A binder for this site on a cyclic nucleotide-binding protein from Verrucomicrobiota faces a mixed chemical problem. The target's strands expose hydrophobic side chains and backbone hydrogen-bonding groups among charged residues, while an adjoining helix is rich in arginine. Here a 94-residue minibinder is mutated against that surface, and each variant is compared with the best design so far, called the working design. All structures and binding changes are computed predictions, not experimental observations.

Target sequence: MSPQPPFIPIFEGLDKEILDYLWKQVEKMEVPAGTVIVREGEPGNRLFLMGSGFVRVCKRFDQPDEVELAGLTEGDFFGEMCILETLPRAATVQAVTEATLYSMSSALFFNLQENYPAQYTILVLNIARDLSRRLRALDERFTALHQ

Starting binder: MKVKLQNGILKLSLKGIKAFLQDPLYRGPGVLAILSKDKEKTKKIFERFKEEVEKKGLTKVEEKEGALWWPRNKKEAEKLRKILIEVFKEVMNE

The two are predicted to dock like this:
Amino acid sequence: MSPQPPFIPIFEGLDKEILDYLWKQVEKMEVPAGTVIVREGEPGNRLFLMGSGFVRVCKRFDQPDEVELAGLTEGDFFGEMCILETLPRAATVQAVTEATLYSMSSALFFNLQENYPAQYTILVLNIARDLSRRLRALDERFTALHQ
Amino acid sequence: MKVKLQNGILKLSLKGIKAFLQDPLYRGPGVLAILSKDKEKTKKIFERFKEEVEKKGLTKVEEKEGALWWPRNKKEAEKLRKILIEVFKEVMNE
Repeated sequence: MSPQPPFIPIFEGLDKEILDYLWKQVEKMEVPAGTVIVREGEPGNRLFLMGSGFVRVCKRFDQPDEVELAGLTEGDFFGEMCILETLPRAATVQAVTEATLYSMSSALFFNLQENYPAQYTILVLNIARDLSRRLRALDERFTALHQ
Repeated sequence: MKVKLQNGILKLSLKGIKAFLQDPLYRGPGVLAILSKDKEKTKKIFERFKEEVEKKGLTKVEEKEGALWWPRNKKEAEKLRKILIEVFKEVMNE
């Protein structure tokens, strides 16, 4: 009996054929609490989709001036900058609880772009909408700090 | 005890135990997660936090996947943070 698929909002609106393809290509990871999944400043080529658990995003990890940026749970994703830009990891992501993740390689993204451009467009638009929501939330926090 | 509130995340640290409380600002449910090797203290913190939150009628808390979860409740976020601070102090001083 197959487990229920996780809630992955960036997959909304994709054709069943493309969903089946993506689920065959993603790598499922189960990580213990405390695991550092990505480290600020390191190279990377994978985007991560949260299946379950709670992870924290921070800068200057394990240093006195460490900064908490966000917490991520089911339905969230991270690591997109390495896929969309040729830049090192922008922050450290650490599992606080045990977590299940699904990773997508840059190669998978390029293959979608080449072979299924209409579906690729839907995926990228879903990512962009999520990033827009994140930006609006940051704007609200910034405004509250400067009142 | 170290207490930090940054970007809607309350982090409490004492004696190798770290508690992270997020009441969501833009997505997801509220969560209290604890990074600790002391499972007994973790369970005590979870139990007392859940008791205080539900007794005060602030939200309903579910324990799942090693953390406590609740629906988004930005209106009560400050109250939830105050409860955690007191519960964490009490359990860590026992």

## A33F

Binder Ala33, on the fourth strand, rests against target Phe54 and Val96. Relative to the starting design, A33F is likely to be highly detrimental to binding. No reliable bound structure emerges, perhaps because a phenyl ring cannot fit where a methyl group sat.

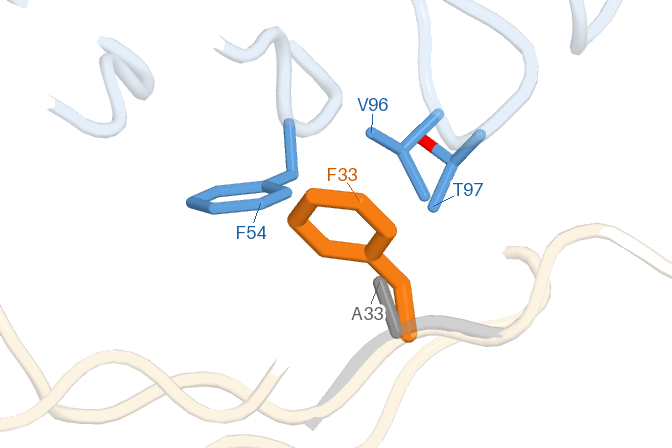
A33F overlaid on the earlier pose near target Phe54 and Val96, with the old side chain gray, the new one orange and target residues blue. Throughout, dashed lines are the polar contacts of just the one model drawn; the discussion ignores those that don't recur across predictions.

## I9A

On the second strand, binder Ile9 contacts target Glu68 and Ala70. With I9A in place, the binder is predicted to bind more loosely. Alanine makes no steady contact and is probably too short to reach the target strand.

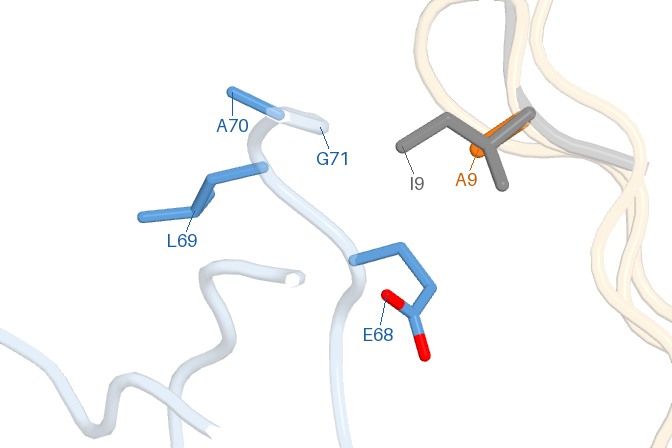
I9A beside target Glu68 and Ala70.

## L25N

Binder Leu25 extends from a loop to lie against target Arg141. Relative to the working design, L25N is expected to make a much poorer binder. Its placement becomes uncertain, plausibly because a polar amide is ill suited to covering the hydrocarbon portion of arginine.

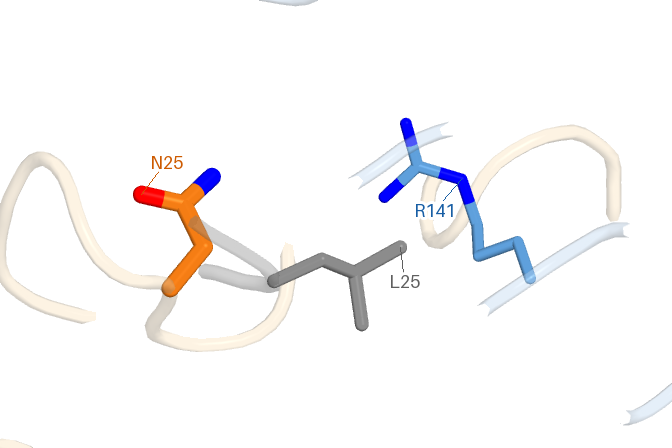
L25N beside target Arg141.

## R27N

In the same loop, binder Arg27 forms salt bridges with target Asp76 and Asp130 while lying against the like-charged Arg134. Once R27N is in the sequence, predicted affinity is far lower. No dependable pose remains, and the loss of either charge or reach could be responsible.

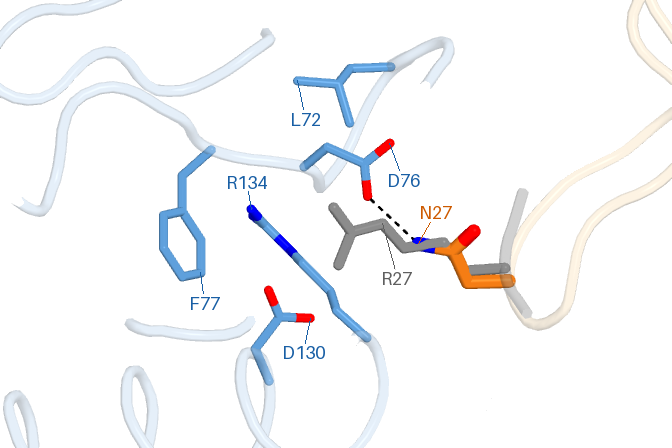
R27N among target Asp76, Asp130 and Arg134.

## R27Q

R27Q substitutes a longer amide for the same binder arginine, which bridges target Asp76 and Asp130. When binding is computed, this mutation hurts it severely. The complex is again poorly defined, suggesting that extra length cannot replace positive charge.

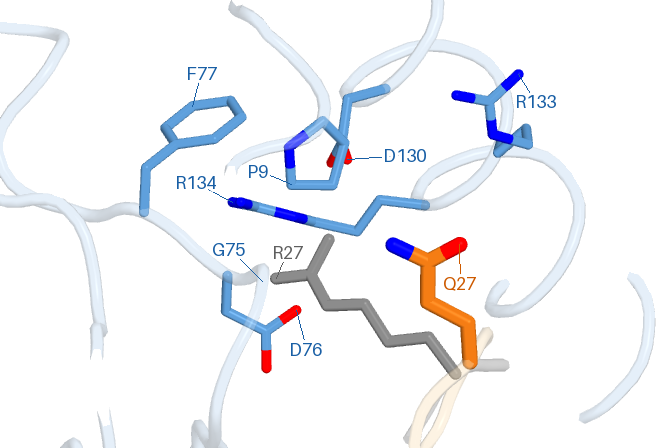
R27Q among target Asp76, Asp130, Arg133 and Arg134.

## N7S

Binder Asn7, in a loop, hydrogen-bonds to the backbone of target Glu68 and touches Leu69 and Arg141. N7S is likely to be neutral for binding and is not kept. Serine bonds to the backbones of target Glu68 and Leu69, so its hydroxyl seems an adequate substitute for the amide.

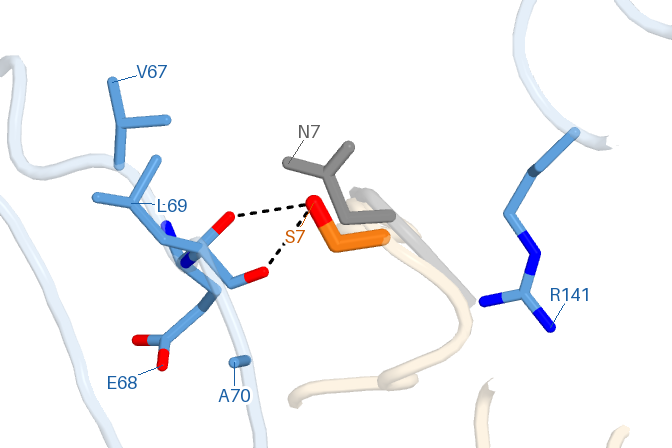
N7S near target Glu68, Leu69 and Arg141.

## N7F

N7F removes the binder amide that bonds to target Glu68. The variant is predicted to bind about as before, and Asn7 stays. Phenylalanine lies against target Leu69 and Leu138, which may offset the lost bond. Asparagine, serine and phenylalanine all bond to target Arg141 through their own backbone, a possible reason for this tolerance.

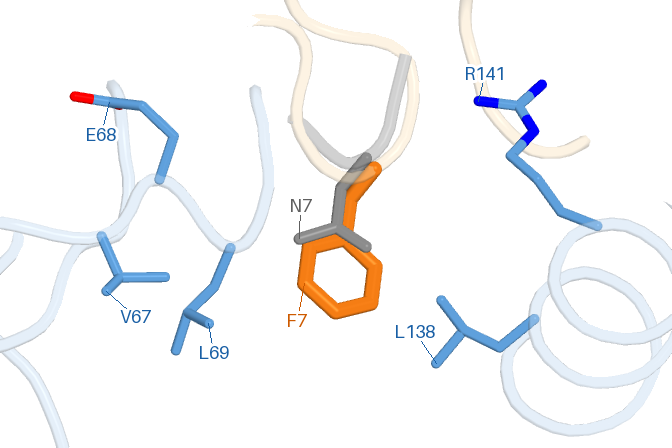
N7F near target Leu69, Leu138 and Arg141.

## Q6E

On the first strand, binder Gln6 touches target Val67 and hydrogen-bonds to the backbone of Glu68. Q6E is expected to yield a far poorer binder. No clear binding mode is found. Glutamate cannot donate a side-chain hydrogen bond, and target Glu66 and Glu68 may also repel it.

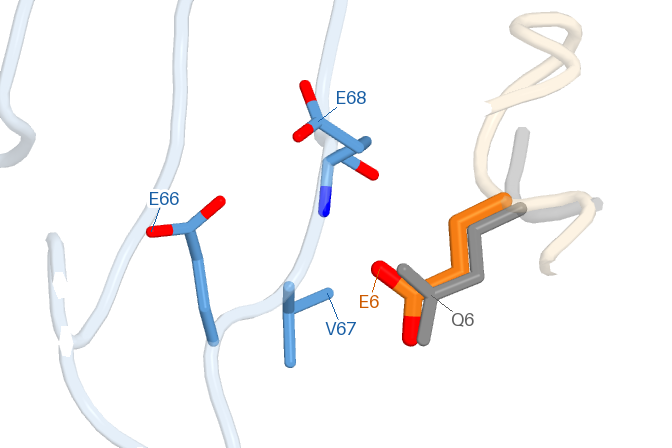
Q6E overlaid on the earlier pose beside target Glu66, Val67 and Glu68.

## A33L

A33L places a branched aliphatic group where binder Ala33 meets target Phe54 and Val96. With this mutation, computed affinity is much lower. The binder cannot be placed reliably, which suggests that even a flexible side chain of this size is too bulky.

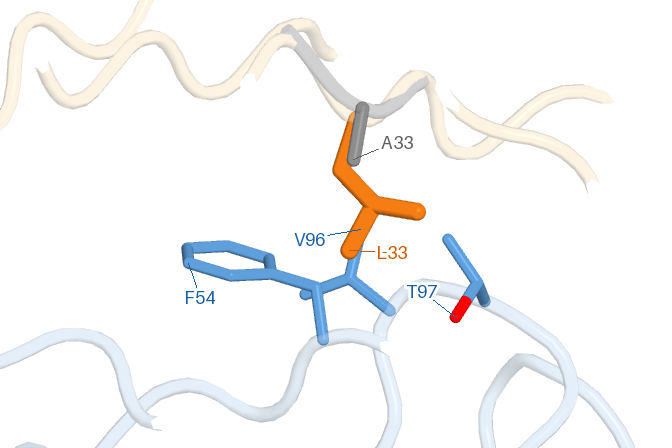
A33L overlaid on the earlier pose near target Phe54 and Val96.

## V61P

Binder Val61 lies in a loop with no steady target contact. V61P helps predicted binding, and the variant becomes the working design. Proline also stays clear of the target, but binder Lys4 gains a hydrogen bond to the backbone of target Glu66, and binder Leu25 now reaches target Ala137 and Leu138. Proline may stiffen the loop, although no direct contact explains the gain.

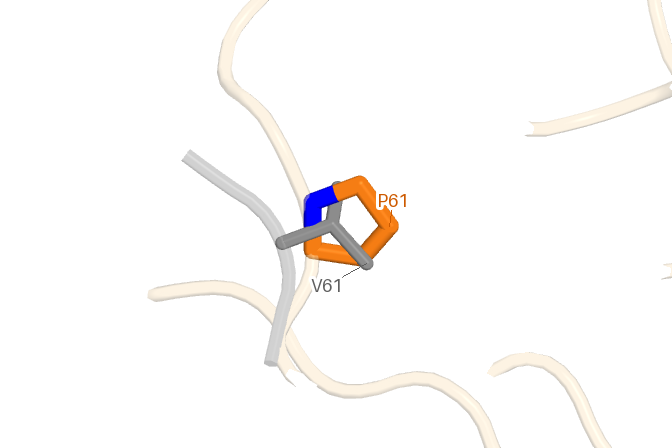
V61P, with no target residue close enough to draw.

## R27K

Binder Arg27 still pairs with target Asp76 and Asp130, and now sits near Arg133. Relative to the new working design, R27K is likely neutral and is not retained. Lysine keeps the salt bridge to target Asp130. Set beside the amide variants, this points to positive charge as the important property.

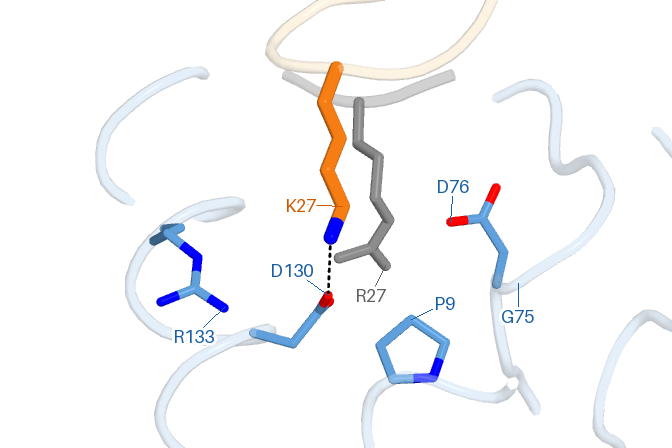
R27K among target Asp76, Asp130 and Arg133.

## V31I

Binder Val31, on the fourth strand, contacts target Phe54. Once V31I is introduced, the binder is predicted to bind far more loosely. Isoleucine touches target Phe54 and Thr73, while binder Pro29 loses its contact with that threonine. The added carbon may push the neighboring loop away.

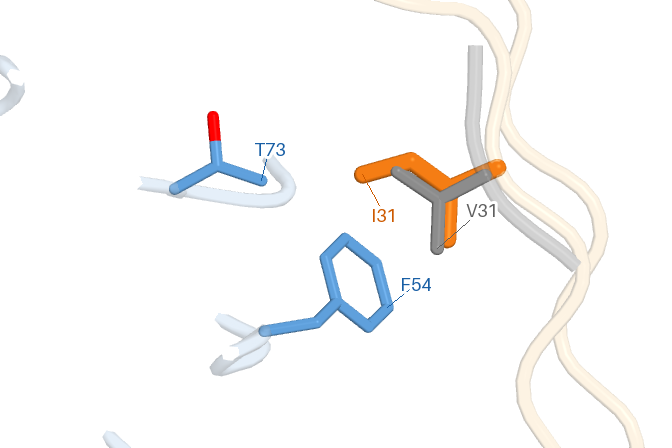
V31I beside target Phe54 and Thr73.

## A67D

On the sixth strand, binder Ala67 only grazes target Thr97. A67D makes a much poorer binder in the prediction, with no well-defined complex. A carboxylate at this margin may lose hydration without finding a compensating partner.

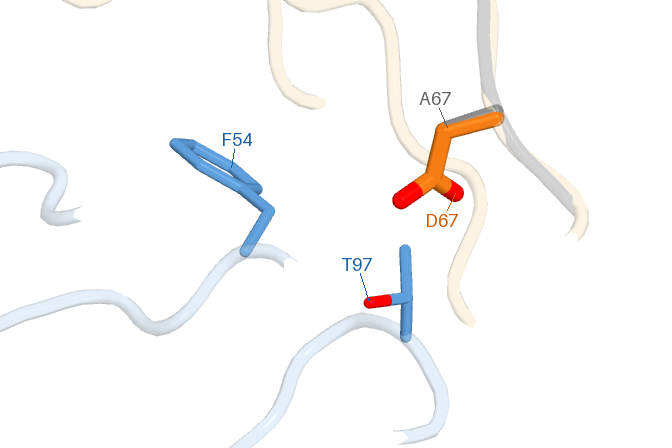
A67D overlaid on the earlier pose near target Phe54 and Thr97.

## I34V

Binder Ile34, on the fourth strand, has marginal contact with target Val96. With I34V in the sequence, expected affinity is essentially unchanged, so isoleucine stays. Valine is equally peripheral, and the deleted carbon probably contributes little to the interface.

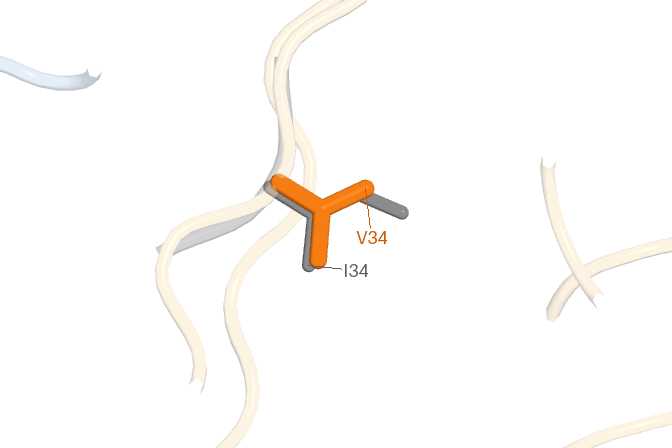
I34V, with no target residue near enough to show.

## E65K

Binder Glu65 sits in a loop that brushes target Ser52, Gly53 and Thr97. In the calculation, E65K helps binding greatly, and it joins V61P in the working design. Lysine donates a hydrogen bond to target Ser52. Reversing the charge may also relieve repulsion from nearby target Glu98, though no salt bridge appears.

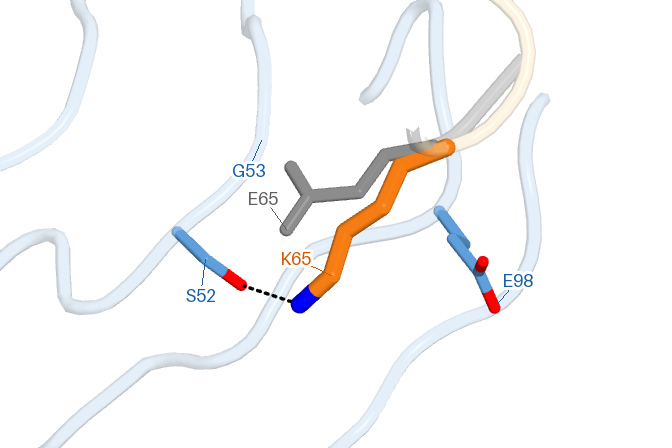
E65K near target Ser52, Gly53 and Glu98.

## P24Y

Binder Pro24, in a loop, makes only glancing contact with target Arg141. P24Y is likely detrimental to binding relative to the working design. Tyrosine adds no firm contact, while binder Leu25 loses target Ala137 and Arg141, and binder Pro29 loses target Thr73. Pro24 probably helps shape this loop.

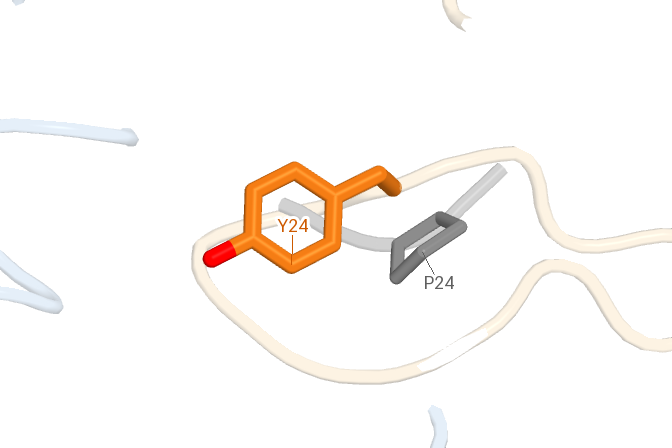
P24Y, with no target residue within drawing range.

## G28H

In the same loop, binder Gly28 skims target Thr73. The G28H variant is expected to bind more loosely. Histidine only brushes target Gly71 and Asp76, and binder Leu25 loses contact with target Ala137, Leu138 and Arg141. Glycine may permit a backbone conformation that histidine disfavors.

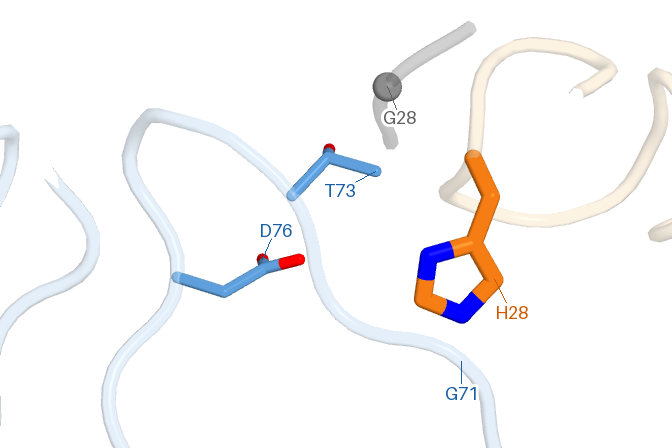
G28H near target Gly71, Thr73 and Asp76.

## A33W

Binder Ala33 remains against target Phe54 and Val96, and A33W puts an indole there. Relative to the working design, this is predicted to make a far poorer binder. As with phenylalanine and leucine, no trustworthy pose results, consistent with too little room.

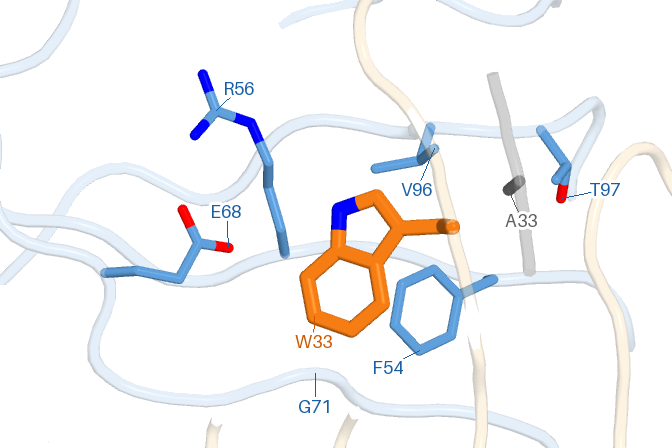
A33W among target Phe54, Arg56 and Val96.

## The resulting design

The best design carries V61P+E65K and is predicted to bind far better than the starting design, with a confidently modeled interface.

Final binder: MKVKLQNGILKLSLKGIKAFLQDPLYRGPGVLAILSKDKEKTKKIFERFKEEVEKKGLTKPEEKKGALWWPRNKKEAEKLRKILIEVFKEVMNE

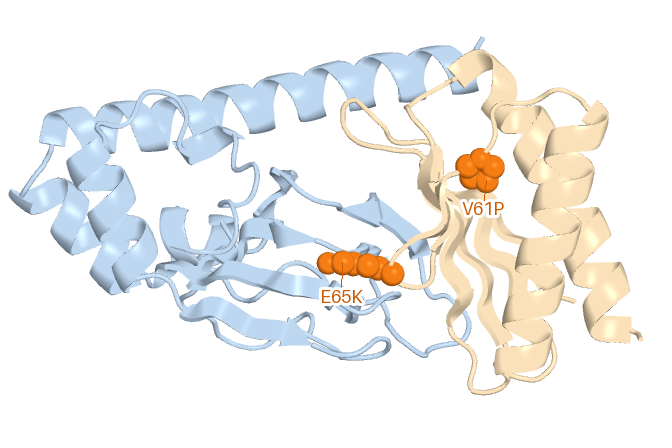
The final complex, with the target pale blue, the binder pale orange and the side chains of V61P+E65K as orange spheres.

On the target's strands, the predictions favor a close nonpolar fit. Binder Val31 and Ala33 meet target Phe54, binder Ile9 reaches target Glu68 and Ala70, and binder Phe20 and Leu35, neither of them varied, cover target Val96. Binder position 6 appears to need a neutral hydrogen-bond donor for the target backbone, whereas position 7 accepts quite different side chains.

Toward the helix, they favor a hydrophobic residue at binder position 25 and a cation, arginine or lysine, at position 27 to pair with target Asp130. Binder Pro24 and Gly28 seem to support that loop. Elsewhere in the binder, Lys65 is preferred beside target Ser52, and Pro61 away from the interface.

The binder changes they disfavor are added bulk at 31 or 33, truncation at 9, neutral amides at 25 or 27, large rings at 24 or 28, and negative charge at 6, 65 or 67.